# Shaping an Antibody Interface Around a Tryptophan of a STAS Domain

A tryptophan on a helix of a STAS domain-containing protein from Streptomyces marked the site studied here, with arginines and cysteines nearby and a partly polar loop alongside. The binder was an antibody Fv. All structures and outcomes described were computed from a structural model and, though plausible, remain untested.

Target sequence: MEDQWPAQLENCRVACPAGELDLATTLDFATLLRGTAPAAGADWLIVDLSRVTFMDCSPLRDLCTAWNRSRATGRWTRVVYDQAQIGRLLRLTSLQEQFPRYASIDDAWHEHDIGTAA

Starting design: VH: QVQLVQSGAEVKKPGASVKVSCKASGYTFSGYDISWVRQAPGQGLEWMGVIYTSGNTKYAQKLQGRVTMTTDTSTSTAYMELRSLRSDDTAVYYCARNLPVDFDVWGQGTTVTVSS VL: DIQMTQSPSSLSASVGDRVTITCRASEDVLFLLSWYQQKPGKAPKLLIYAADDLQTGVPSRFSGSGSGTDFTLTISSLQPEDFATYYCQQQLGEYTFGQGTKLEIK

A model of the two together, with the target as the first chain:
């Protein structure tokens, strides 16, 4: 199990934005998701949105960019949220399948090693 | 290196079904969604539906009830079955690797001809 | 159900010309718009994703712009190999395509 993904959570980046995610903050959010010095490629990334108080459509592009970057090297980007507004936003934009809800960082981490391998 | 290779051309009668396969190579198949797109002779592209890595599907409204999309991760293959064929289902059928904002890799296409 | 309308339906231009193709969505589709090139007998090829991001390997003479409902694809200096049909596609709702724009080289 552990050989198929990072052995410990510290090998997975966790981004924890807070407050409002909108057009005014999108550059800061994009920078947070990209990281300052990515080692050797894309990351295992967890984006914890639980402290976000408002989110419009502006940050969705940054989430999609992160998703694509992770998948390019066989990794993933996962999001944590419990706000109904965020879930509704993802459904309305047809992104709920790419960004399924995880209730906690721990849940996002463990879903990787449960897998749906055939 | 990333490649989607589809099954060969099919000729069908009205009322029959067709099942087109799409075999992936050069990437981790289970990590990406697959969309299906068709193109009638001389016409534009028509999105048919998507199968997500979760196994969930979303179909174009006009095809709901006639189409089924599945995957077999052990063979890295996606399938699209279209039932109750009509002559206006004559088209080239494509599979495509589905990303959140684009279809970045396409199969070569499978011609399906429905004639009475 | 989001309708995508391309203009023009067809056009003819000379090598070296600047060509602009437009795509209008019936609803705001944000940045969820891509452009494809299709040559006769071939599968479509992705050119532009997320409205204005150039796909790897696509010549820099191609560019995309716009957001919301109005989008453009521009070819800054038309080449003979650019003879093709071009499609826009939105991915906000059902992943619908525009009807296509056929570009003919004079």
């Amino acid at each position: 199990m552990e050989d198929q993904w990072p052995a410990q959570l510290e090998n997975c980046r966790v981004a924890c934005p807070a407050g409002e995610l909108d057009l005014a903050t999108t550059l800061d959010f994009a920078t947070l998701l990209r990281g300052t010095a990515p080692a050797a490629g894309a990351d295992w990334l967890i984006v914890d949105l639980s402290r976000v108080t408002f989110m419009d459509c502006s940050p969705l592009r940054d989430l999609c960019t992160a998703w694509n970057r992770s998948r390019a090297t066989g990794r993933w980007t996962r999001v944590v949220y419990d706000q109904a507004q965020i879930g509704r936003l993802l459904r309305l934009t047809s992104l709920q399948e790419q960004f399924p809800r995880y209730a906690s960082i721990d849940d996002a981490w463990h879903e990787h090693d449960i897998g749906t391998a055939a | 290196q990333v490649q989607l290779v589809q099954s060969g051309a099919e000729v069908k009668k009205p009322g029959a079904s067709v099942k087109v396969s799409c075999k992936a190579s050069g990437y981790t198949f289970s990590g990406y969604d697959i969309s299906w797109v068709r193109q009638a002779p001389g016409q534009g592209l028509e999105w048919m539906g998507v199968i997500y890595t979760s196994g969930n599907t979303k179909y174009a409204q006009k095809l709901q009830g006639r189409v089924t999309m599945t995957t077999d991760t052990s063979t890295s293959t996606a399938y699209m079955e279209l039932r109750s064929l009509r002559s206006d289902d004559t088209a080239v059928y494509y599979c495509a690797r589905n990303l959140p904002v684009d279809f970045d890799v396409w199969g070569q296409g499978t011609t399906v001809t429905v004639s009475s | 159900d989001i309708q995508m309308t391309q203009s023009p339906s067809s056009l003819s231009a000379s090598v070296g010309d600047r060509v602009t193709i437009t795509c209008r969505a019936s609803e705001d589709v944000l940045f969820l718009l891509s452009w494809y090139q299709q040559k006769p007998g071939k599968a479509p090829k992705l050119l532009i994703y997320a409205a204005d991001d150039l796909q790897t390997g696509v010549p820099s003479r191609f560019s995309g712009s716009g957001s919301g409902t109005d989008f453009t694809l521009t070819i800054s200096s038309l080449q003979p190999e650019d003879f093709a049909t071009y499609y826009c596609q939105q991915q906000l709702g059902e992943y619908t395509f525009g009807q296509g724009t056929k570009l003919e080289i004079k």

Numbering is sequential along each chain; binder residues carry the prefix VH or VL, and unprefixed residues belong to the target. Initially, VH Y32, VH L99 and VH P100 gathered around the tryptophan, W67. CDR-H2 engaged E97, while VL D52 and VL D53 formed salt bridges with R61.

## 1. VH L99F, VL L30Y and VL L92V

The mutant combining VH L99F, VL L30Y and VL L92V ranked far lower than the starting design. The three leucines had rested against W67, C57 and T93, respectively. The new side chains changed the shape of each contact, but no reliable pose emerged to show which was responsible.

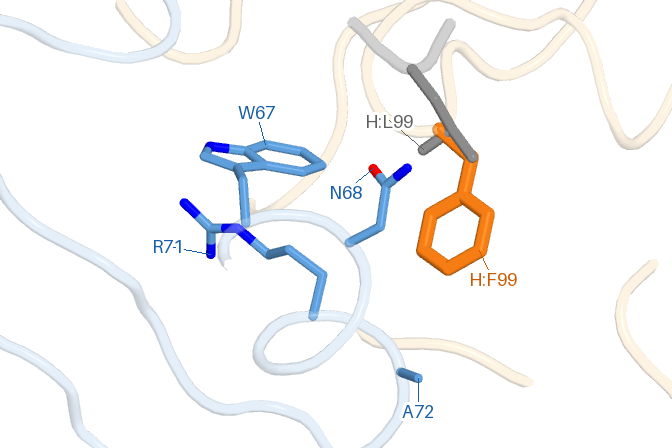
VH L99F overlaid on the earlier pose near W67, N68 and R71, with the old side chain gray, the new one orange and target residues blue. Here and below, any dashes link polar atoms that lie close in one sampled model; the text follows the consensus of the predictions, so the two can differ.

## 2. VL F31Q

With VL F31Q, the predicted effect was strongly negative. This CDR-L1 phenylalanine had lain against L60 and R61, and the mutant could not be placed with confidence. An aromatic ring can cover both a leucine and the long side chain of an arginine, which polar glutamine probably did poorly.

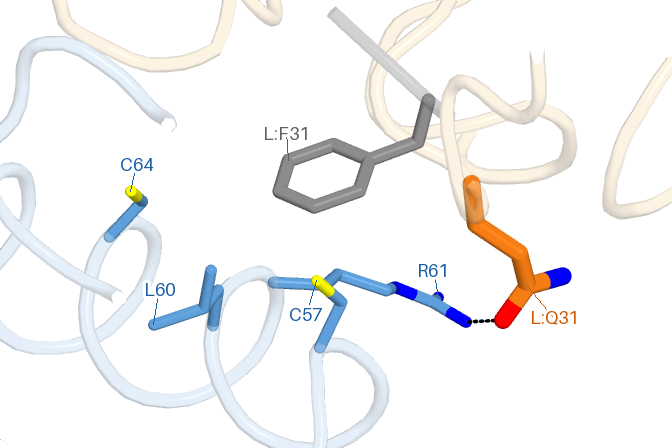
VL F31Q beside C57, L60, R61 and C64.

## 3. VH G31D and VL G93Q

Introducing VH G31D and VL G93Q improved the modelled interface. In CDR-H1, aspartate kept glycine's backbone hydrogen bond to R71 and added packing against it, bringing a negative charge near a positive one. The CDR-L3 glutamine only grazed target L92 and S94, much as glycine had grazed S94. The contacts pointed toward the aspartate, although its share was not isolated. Both mutations were carried forward.

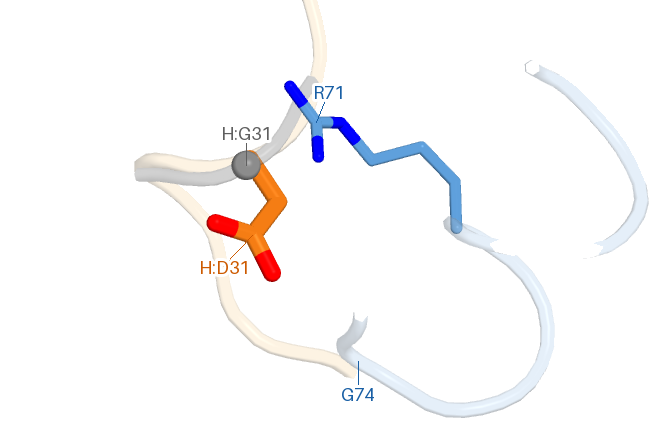
VH G31D beside R71 and G74.

## 4. VH P100M

The VH P100M mutant was expected to be a much weaker binder than the best design so far. This CDR-H3 proline had nestled against C64, W67 and Q98 in the starting complex. Methionine is longer and leaves the backbone freer, which may have unsettled the loop in this setting, but no dependable pose was obtained.

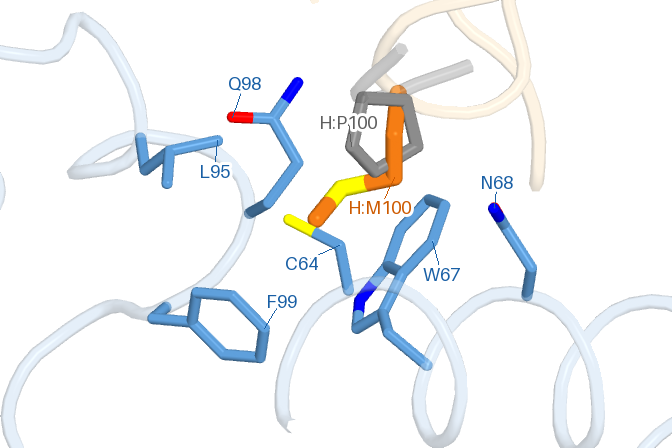
VH P100M among target C64, W67, Q98 and F99.

## 5. VH P100T

VH P100T also ranked far lower, leaving the antibody's placement uncertain. Threonine is close to proline in size, so bulk alone seemed an unlikely explanation. Its hydroxyl group and lack of a ring may have suited the largely nonpolar patch at C64 and W67 poorly.

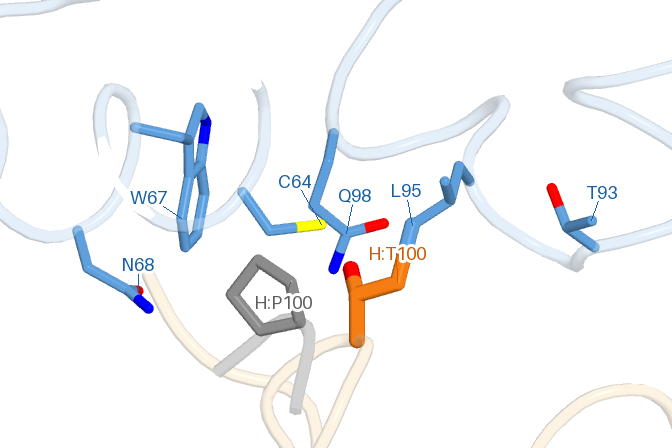
VH P100T near C64, W67, L95 and Q98.

## 6. VH S54F and VH P100R

Pairing VH S54F with VH P100R made the modelled interaction much weaker. Phenylalanine removed the CDR-H2 hydroxyl that had hydrogen-bonded to E97, while arginine put a long, charged side chain where proline had met C64 and W67. Either could have accounted for the absence of a convincing pose.

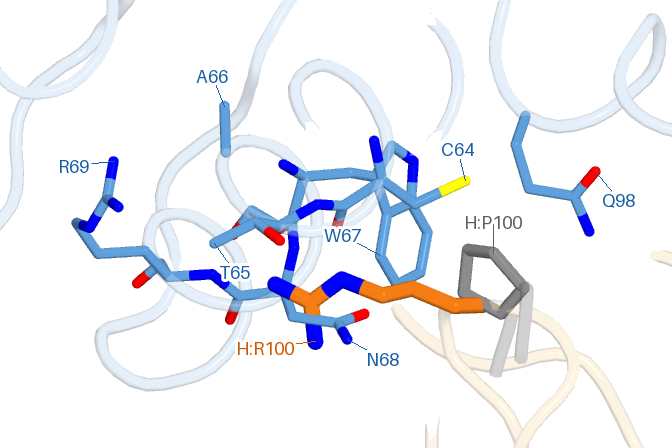
VH P100R superimposed on the earlier pose near C64, W67 and N68.

## 7. VH Y32F, VH Y52L and VL F31Y

With VH Y32F, VH Y52L and VL F31Y, the modelled interface deteriorated sharply. The first mutation deleted the hydroxyl available for hydrogen bonding to the R71 backbone, and the second removed a ring lying against E97. The third added a hydroxyl to the ring contacting L60, R61 and C64. Even these fairly conservative changes together left no trustworthy pose, and their individual costs remained unknown.

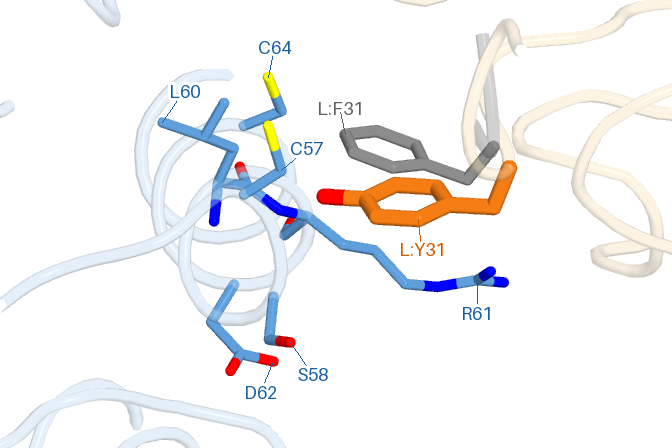
VL F31Y laid onto the earlier pose beside L60, R61 and C64.

## 8. VL F31E and VL L92F

The predicted effect of VL F31E with VL L92F was heavily negative, and the new contacts could not be established. Glutamate might have paired with R61, but VL D52 and VL D53 already served that arginine, and the ring covering L60 and C64 was gone. The larger residue at VL 92 may also have crowded T93 or disturbed the backbone hydrogen bond to S94.

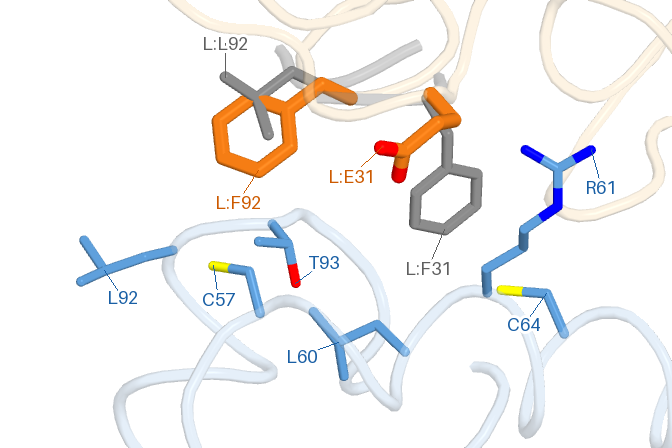
VL F31E and VL L92F on the earlier pose, near L60, R61, C64 and T93.

## 9. VH S54D

VH S54D alone ranked far below the best design so far. Serine had hydrogen-bonded to E97, whereas aspartate normally has no side-chain hydrogen to donate and shares glutamate's negative charge. Repulsion was a plausible cause, although no secure pose was available to confirm it.

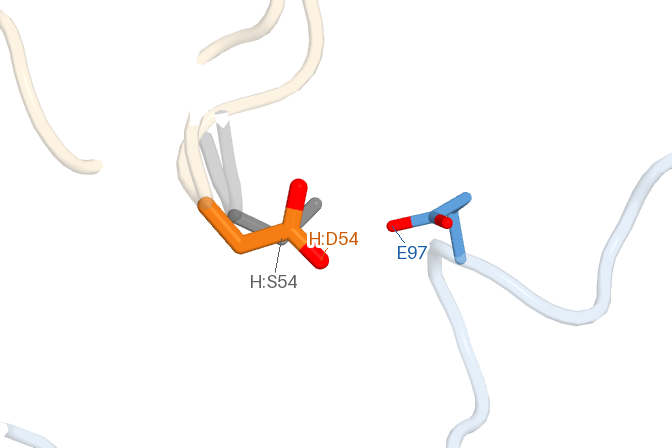
VH S54D overlaid on the earlier pose beside E97.

## 10. VH D31V, VH D33N and VL L30M

Combining VH D31V, VH D33N and VL L30M was expected to give a far weaker binder. The original residues had contacted R71, Q98 and C57, respectively. CDR-H1 lost two negative charges, one beside R71 and one at the hydrogen bond to Q98. That loss may have mattered, but the complex was too uncertain to separate it from the VL change.

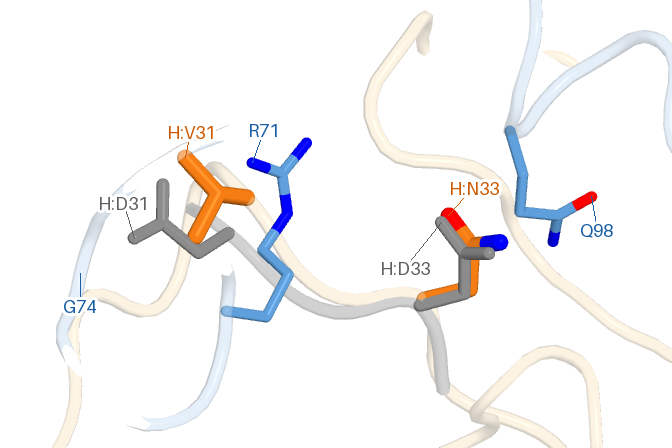
VH D31V and VH D33N placed on the earlier pose near R71, G74 and Q98.

## 11. VH F103L

The VH F103L mutant ranked higher and became the best design so far. Neither phenylalanine nor leucine at this CDR-H3 position made lasting contact with the target, so direct contacts did not explain the gain. An indirect effect on the seating of the loop was possible.

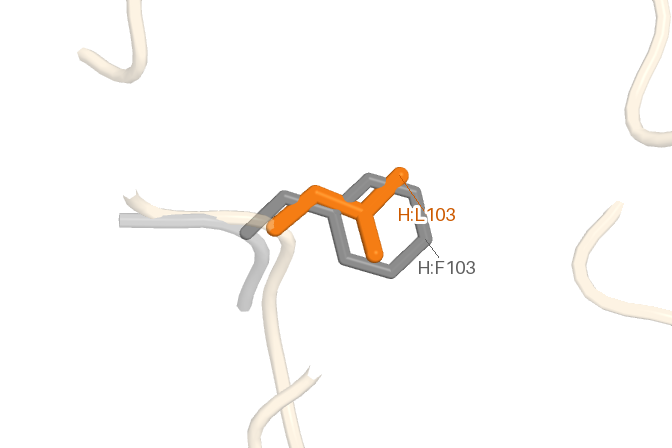
VH F103L, with no target residue close enough to be drawn.

## 12. VH Y52N, VH S54N and VL F31L

After VH Y52N, VH S54N and VL F31L, the modelled interaction became far weaker, with no credible pose. Both asparagines replaced partners of E97, and leucine replaced the ring against L60, R61 and C64. Hydrophobicity alone may have been insufficient at VL 31, although the CDR-H2 mutations could equally have caused the loss.

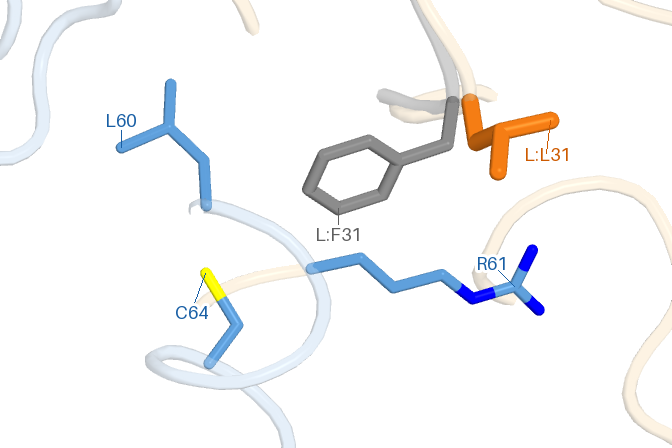
VL F31L superimposed on the earlier pose beside L60, R61 and C64.

## 13. VH P100M in the VH F103L background

VH P100M, now made in the presence of VH L103, again ranked far lower. Where proline touched C64 and W67, methionine also reached target L95, Q98 and F99 and made a backbone hydrogen bond to N68. However, VH D31 lost its backbone hydrogen bond to R71, and VH Y32 no longer rested on W67. The additional local contacts apparently came at the expense of CDR-H1.

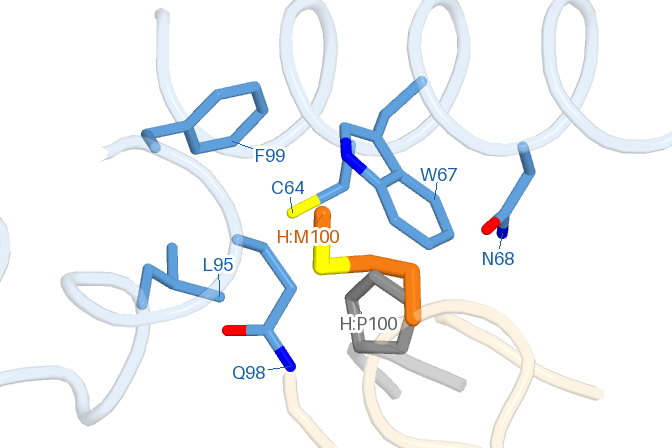
VH P100M among target C64, W67, N68, L95, Q98 and F99.

## 14. VH P100M and VL Q93G

VH P100M with the reversion VL Q93G caused the modelled interface to deteriorate greatly. Methionine packed as broadly as before, and the same CDR-H1 contacts disappeared. Glycine also gave up a hydrogen bond that VL Q93 had by then formed with the backbone of target L92, and merely brushed S94. Removing this side chain therefore did not rescue the methionine.

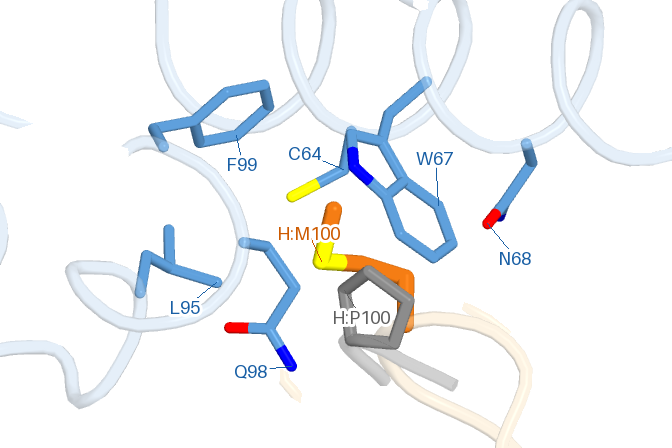
VH P100M beside C64, W67, L95 and Q98.

## 15. VH L99F, VH P100M and VL L33F

For VH L99F, VH P100M and VL L33F together, the predicted effect was positive, and all three were kept. VH L99 had only skimmed W67 and N68 in the best design so far, but phenylalanine settled against W67, N68 and R71. Its broad ring plausibly suited both the tryptophan and the arginine. Methionine retained proline's contacts with C64 and W67 and added target Q98 and F99. VL 33 made no consistent target contact before or after.

The hydrogen bonds from VH D31 and VH Y32 to R71 were lost, as was the packing of VH Y32 against W67. The new ring at VH 99 may have compensated by engaging those same target residues, though an indirect contribution from VL L33F could not be excluded. A mutation unfavorable alone had thus become part of a favorable combination.

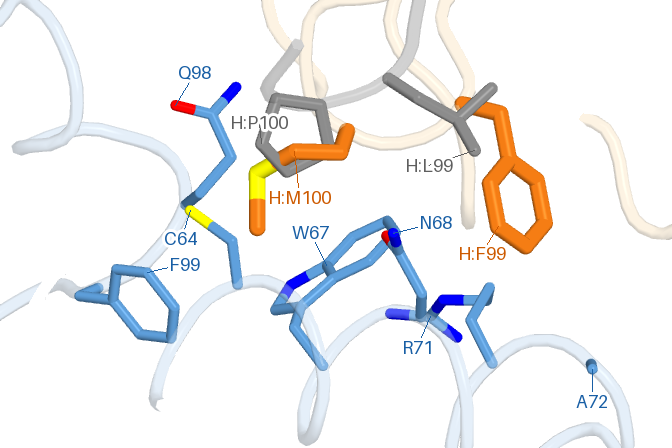
VH L99F and VH P100M against target C64, W67, N68, R71, Q98 and F99.

## 16. VH Y52G and VH F99G

The mutant bearing VH Y52G and VH F99G was expected to bind much more weakly. One ring was stripped from E97 and another from W67, N68 and R71, and no well-defined pose remained. Lost packing and greater loop flexibility were likely causes, but the two mutations were not tested separately.

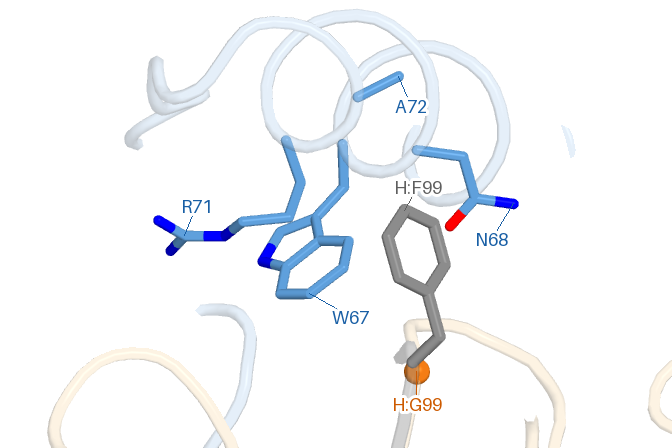
VH F99G laid onto the earlier pose near W67, N68 and R71.

## The final design and the preferences of the site

Mutant 15 was the best overall and ranked far higher than the starting design. It carried VH G31D, VH L99F, VH P100M, VH F103L, VL L33F and VL G93Q, and its interface was predicted with confidence.

Final design: VH: QVQLVQSGAEVKKPGASVKVSCKASGYTFSDYDISWVRQAPGQGLEWMGVIYTSGNTKYAQKLQGRVTMTTDTSTSTAYMELRSLRSDDTAVYYCARNFMVDLDVWGQGTTVTVSS VL: DIQMTQSPSSLSASVGDRVTITCRASEDVLFLFSWYQQKPGKAPKLLIYAADDLQTGVPSRFSGSGSGTDFTLTISSLQPEDFATYYCQQQLQEYTFGQGTKLEIK

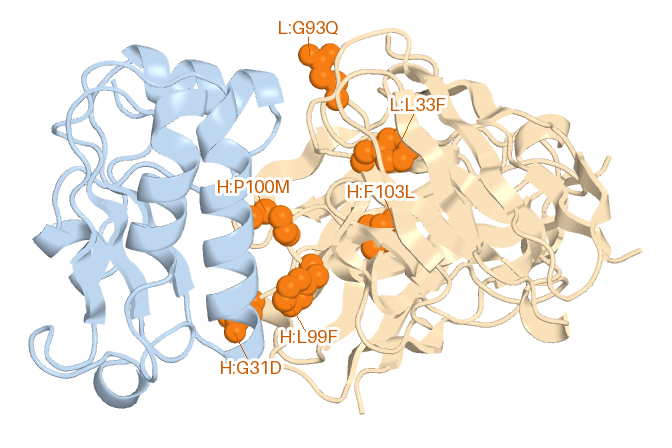
The final complex, with the target pale blue, the binder pale orange and side chains that differ from the start as orange spheres.

Around W67, the predictions favored phenylalanine at VH 99 with methionine at VH 100, in the company of VL F33 and VH L103. Without the two new phenylalanines, proline was preferred at VH 100 to every replacement tried. Beside R71 they favored VH Y32 and an aspartate at VH 31, which formed a salt bridge in the final model. Around R61, the preferred arrangement was phenylalanine at VL 31, with charge supplied by VL D52 and VL D53, which were never varied.

Along the target loop, the favored design kept VH Y52, VH S54 and VH N56 around E97, VH D33 at Q98, and VH K58 and the VL L92 backbone at S94. Leucines at VL 30 and VL 92 covered C57 and T93. The predictions argued most directly against an acid at VH 54, glutamine at VL 31 and isolated replacement of VH P100, and less conclusively against removing the rings at VH 52 and VH 99.